# Editing a minibinder against a TACK group glutaredoxin

Target, glutaredoxin from the TACK group: MTEEEEKPEKFILFTTPGCPHCATMKEIFKEEIEQGIIEVVDASEGKGAELADKLGIKAVPELFAVIKGELRKCEVKQEGDNIAVYCDLKKDRKEG

Starting minibinder: MIYRVKAPPELARMVGLSIFTMELAKRARREGISLEEAERRVREKGRELGVPEENVEMFLESLREDYARS

Co-folded model of the target and the binder:
Amino acid sequence: MTEEEEKPEKFILFTTPGCPHCATMKEIFKEEIEQGIIEVVDASEGKGAELADKLGIKAVPELFAVIKGELRKCEVKQEGDNIAVYCDLKKDRKEG
Amino acid sequence: MIYRVKAPPELARMVGLSIFTMELAKRARREGISLEEAERRVREKGRELGVPEENVEMFLESLREDYARS
């Protein structure tokens, strides 16, 4: 394992009010949200909606890692009784 | 990069069903899976995971709304 892989500065979780999938994600990430590691953004209004549209987000929740000001999509997966988060830390397939 | 979250088993099972449902909805758009078939799969998965029926119905309602918008 090397130190060459970029570490996220933080994560952004896009949500909307009344979304049961979003509520579930907030619950599992409660500690990270309280610590400021994950910032929750409302994709239904204001700046959050503008950012979501720019990123092409079609459905919530969506989790992104912030790496040097760039947003990289993450996937949340169940692995047994545990939850794992996989983030694409590579830029583009061409240069990656 | 992998980040693991330790959670109570009940919450992990809820998250698992949530993820399954969202992935099924995305797949359904590409593959033309009927709402009826999608609901059947979500219910079966919920029973397999041991998710309470109340929570399963919550995700099913969200799934139905997603299909109606498509």

All structures and binding effects described here were computed, and none was measured.

## Round 1: S62H

S62H, in the binder's third helix, was predicted to be harmless. Histidine lay against the target's P20 just as serine had, so the larger ring found no new partner. The starting design remained the current lead.

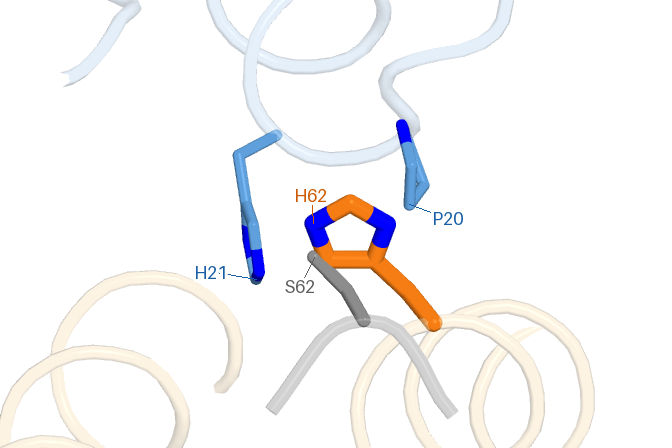
S62H near target P20 and H21, with the old side chain gray, the new one orange and target residues blue. Throughout, dashed lines are the polar contacts of just the one model drawn; some don't hold up in repeat predictions, and the text doesn't count them.

## Round 2: F59H/Y67F

F59H/Y67F, both in the third helix, ranked lower and was dropped. F59 had rested on the target's P20 and H21, whereas the more polar histidine kept only H21. Neither residue at position 67 touched the target steadily. The lost proline contact was the likelier cause, although the edits were not separated.

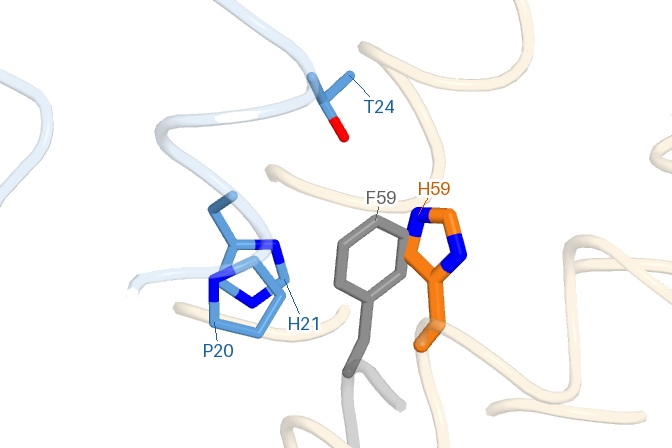
F59H with target P20, H21 and T24.

## Round 3: K26R

K26R, in the first helix, left the ranking unchanged and was not kept. The lysine had sat near the target's like-charged K73, while arginine made no lasting contact. Any repulsion there apparently mattered little.

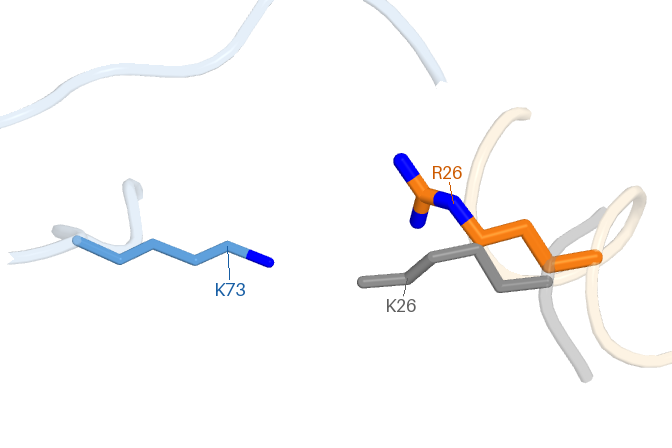
K26R with target K73.

## Round 4: A12T/K26Y

The first-helix pair A12T/K26Y was predicted to be harmless. Threonine retained alanine's contacts with the target's D81 and I83, reached N82 and hydrogen-bonded to the D81 backbone. Tyrosine removed the charge near target K73 without finding a partner. These changes brought no net gain, and the current lead stood.

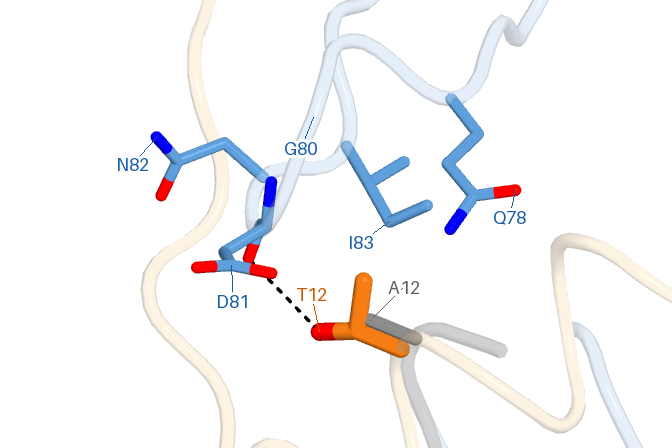
A12T with target Q78, G80, D81, N82 and I83.

## Round 5: V5K

V5K, in the binder's strand, ranked far higher and became the current lead. Valine had packed against the target's I28 and F29. Lysine kept the F29 contact and the backbone pairing with I83, while adding a hydrogen bond to the I28 backbone and a salt bridge to E32. Its hydrocarbon stem and charged tip probably suited this border between hydrophobic and acidic surface. Binder A7 and A12 also gained hydrogen bonds to target D81 and Q78, respectively.

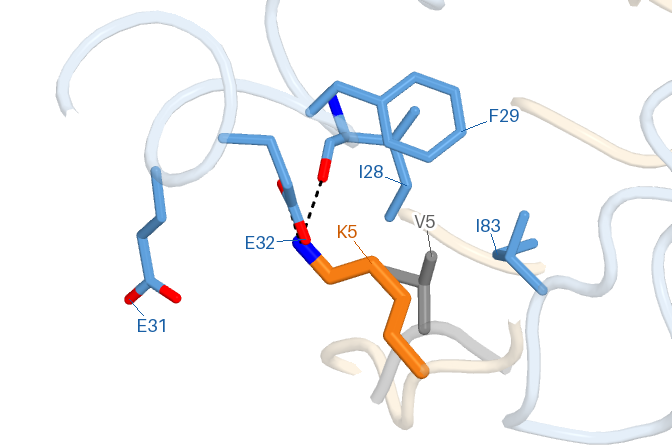
V5K with target I28, F29, E31, E32 and I83.

## Round 6: R4I/L11M

R4I/L11M was predicted to diminish binding and was discarded. On the strand, isoleucine touched the target's N82 and A84 but could not replace arginine's salt bridge to E79. In the first helix, methionine preserved leucine's contacts with target E27 and I28, though binder V15 lost target T24. Either edit could have contributed.

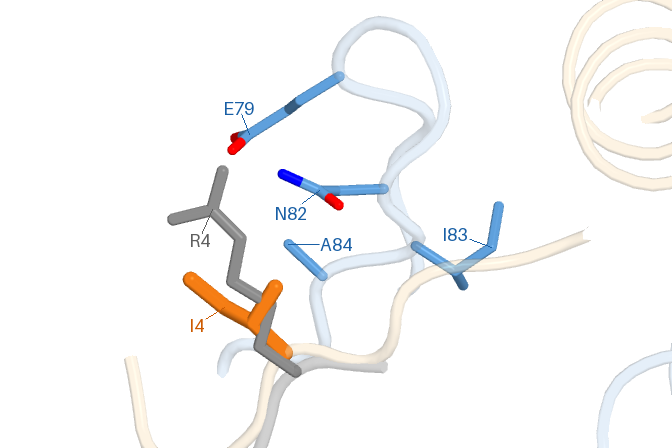
R4I with target E79, N82, I83 and A84.

## Round 7: I19L/S62H

I19L/S62H ranked higher, and both edits were carried forward. In the first helix, leucine met the same target residues as isoleucine (M25, V76 and K77), and position 62 stayed on target P20, so the contacts did not explain the gain. The neutral result for S62H in round 1 pointed toward leucine, which generally favors helices, but I19L was never tested alone.

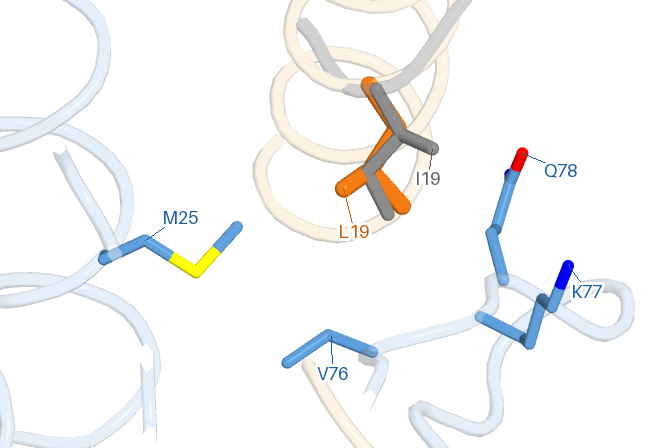
I19L with target M25, V76, K77 and Q78.

## Round 8: F59S

F59S was predicted to be very harmful and was rejected. Serine lost both of phenylalanine's target partners, P20 and H21, and the salt bridge from binder R4 to target E79 also disappeared. Together with round 2, this suggested that the third helix needed a large nonpolar ring here to cover the proline.

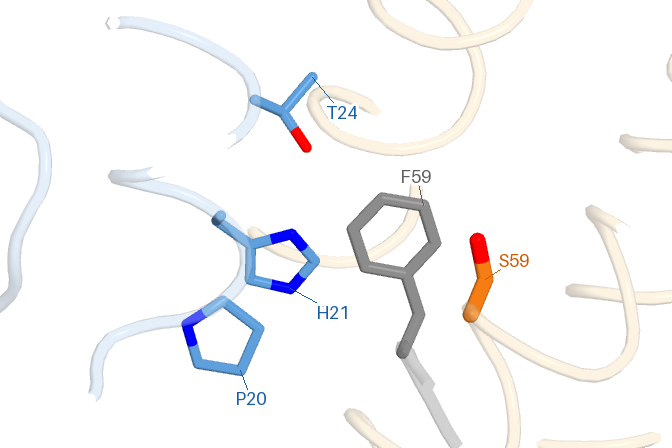
F59S with target P20, H21 and T24.

## Round 9: I2V

I2V, on the strand, ranked level with the current lead and was not adopted. Like isoleucine, valine contacted the target's P8, F11, V85, C87 and L89 and paired with the V85 backbone. Either β-branched side chain seemed adequate for this hydrophobic patch.

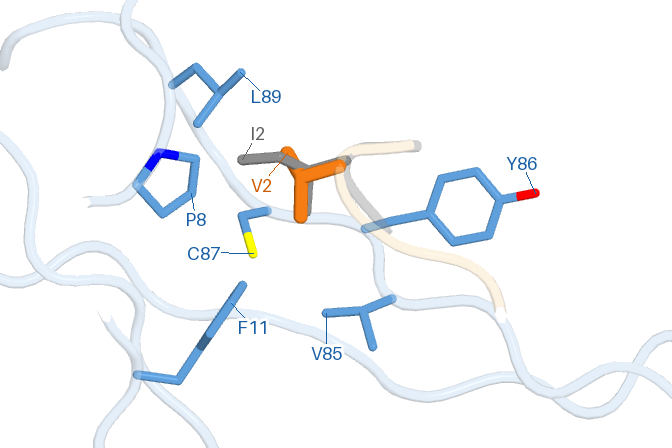
I2V with target P8, F11, V85, Y86, C87 and L89.

## Round 10: L11Y

L11Y ranked far lower and was set aside. Leucine had lain against the target's E27 and I28, but tyrosine only grazed E27. Binder P9 and A12 also lost their packing against target D81, and binder V15 against target T24. The rigid ring probably fitted poorly and disturbed the seating of the first helix.

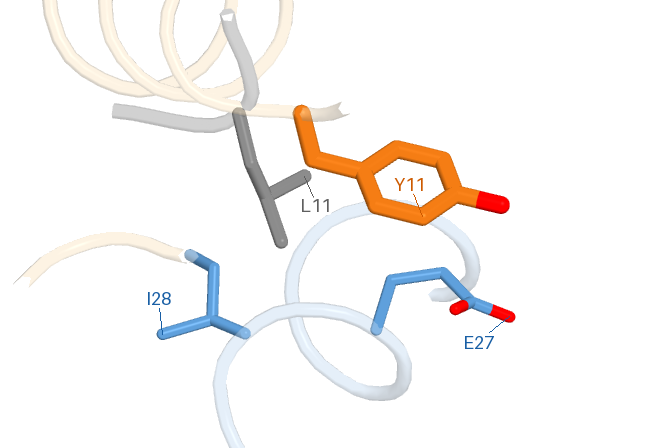
L11Y with target E27 and I28.

## Round 11: K5V

The reversion K5V was predicted to diminish binding sharply, so lysine stayed. Valine restored packing on the target's I28 but gave up the hydrogen bond to its backbone and the E32 salt bridge. Binder I2 also shifted from target P8 and F11 toward Y86. This mirrored round 5 and supported the importance of lysine's charged tip.

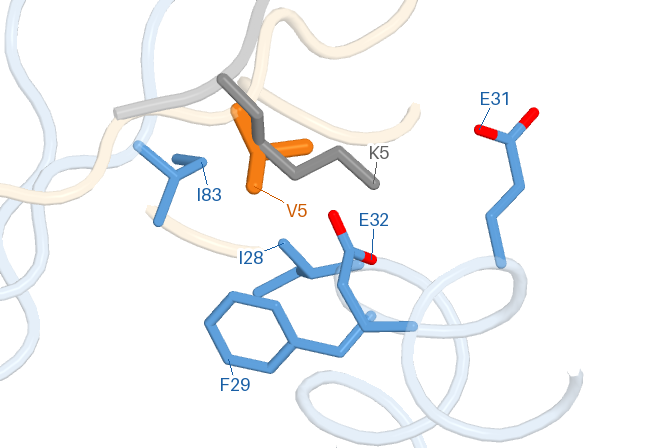
K5V with target I28, F29, E31, E32 and I83.

## Round 12: P9R

P9R, early in the first helix, was predicted to be harmless, and the current lead was retained. Proline had rested against the target's D81, which arginine scarcely reached. Placing a positive charge near that aspartate did not produce a salt bridge.

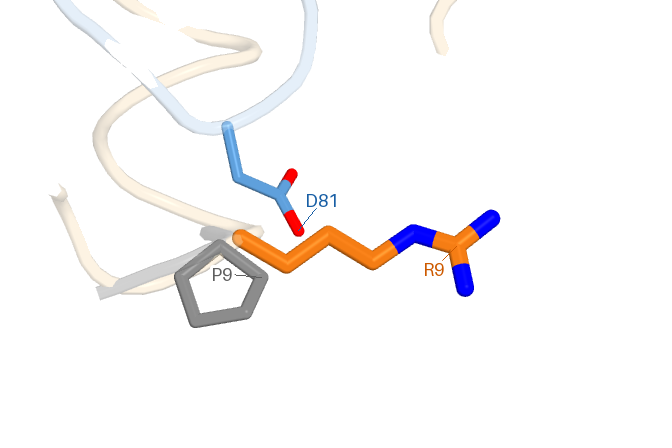
P9R with target D81.

## Round 13: S18L/L49N

S18L/L49N ranked far lower and went no further. In the first helix, leucine packed on the target's H21 and T24 but could not make serine's hydrogen bond to H21, and binder P9, V15 and L19 each lost a contact. In the second helix, asparagine gave up leucine's marginal contact with target Q78 and may have weakened the binder's own packing. The edits' separate effects remained unknown.

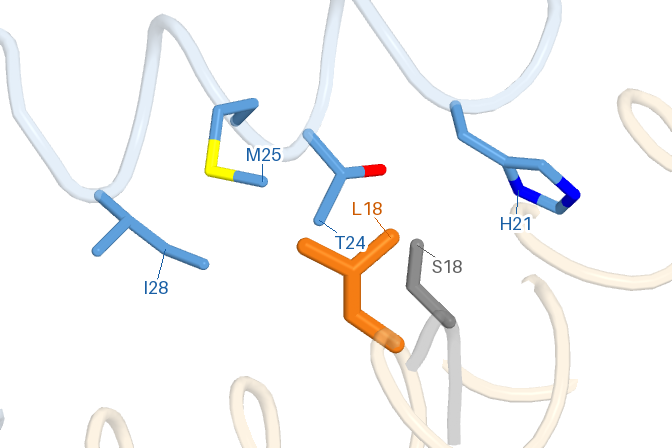
S18L with target H21, T24, M25 and I28.

## Round 14: M1S

M1S, at the binder's N-terminus, was predicted to boost binding and gave a new current lead. Methionine had touched the target's A84 and Y86, and serine kept only Y86. The contacts offered no clear reason for the gain, though a small polar residue may have suited the chain end better.

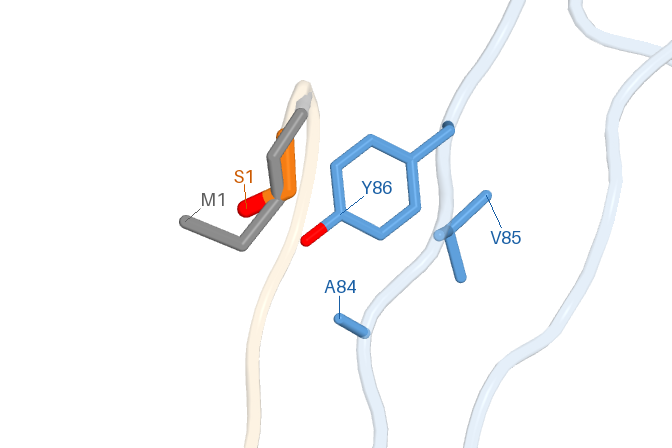
M1S with target A84, V85 and Y86.

## Round 15: A7S/V15A

A7S/V15A made no appreciable difference to the ranking and was not retained. In the loop after the strand, serine preserved alanine's backbone hydrogen bond to the target's D81. In the first helix, alanine kept target I28 but lost valine's contacts with T24 and I83, which appeared dispensable in this combination.

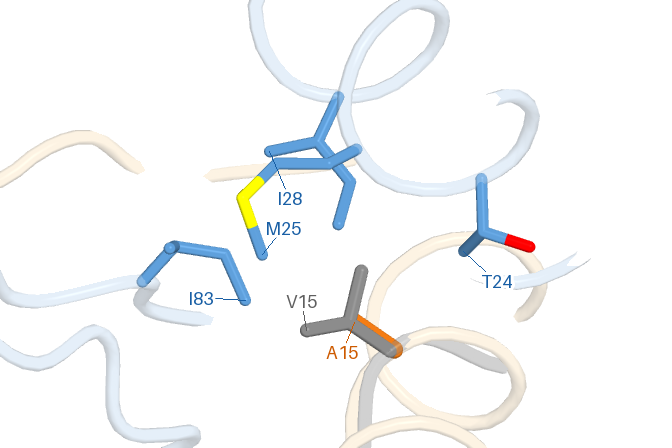
V15A with target T24, M25, I28 and I83.

## Round 16: S1F

S1F was predicted to be strongly harmful, so serine was kept. Phenylalanine left the target's Y86 for P8, F11, C87 and L89 and paired with the C87 backbone, while binder R4 lost target N82. The ring may have competed with binder I2 for that patch, which would also fit the advantage of serine over methionine.

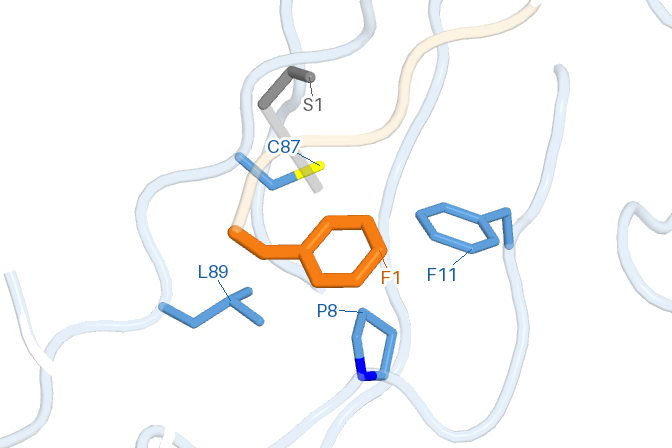
S1F with target P8, F11, C87 and L89, with the old binder laid onto the new pose.

## What the target wants from a binder

The best design, from round 14, carried M1S/V5K/I19L/S62H. It ranked far higher than the start, and its interface was predicted with confidence.

Final minibinder: SIYRKKAPPELARMVGLSLFTMELAKRARREGISLEEAERRVREKGRELGVPEENVEMFLEHLREDYARS

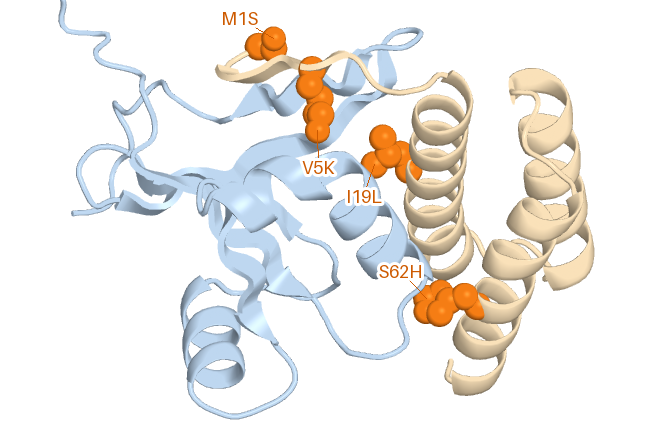
The final complex, with the target pale blue, the binder pale orange and side chains that differ from the start as orange spheres.

The predictions favored a binder strand paired with the target's backbone at I83 and V85. Along it, they favored a small polar residue at position 1, isoleucine or valine at 2 and, most clearly, lysine at 5, which bridged to target E31 and E32 in the final model. Binder Y3 hydrogen-bonded to target E32, and R4, tested only in a pair, supplied a salt bridge to target E79.

In the helices, the favored binder residues were leucine at 11 against target I28 and phenylalanine at 59 over target P20 and H21. Evidence for serine at 18 and leucine at 19 came only from paired edits, while positions 7, 9, 12, 15, 26 and 62 tolerated the changes tried. The predictions argued against large hydrophobic residues at binder position 1, valine at 5, tyrosine at 11 and smaller polar residues at 59.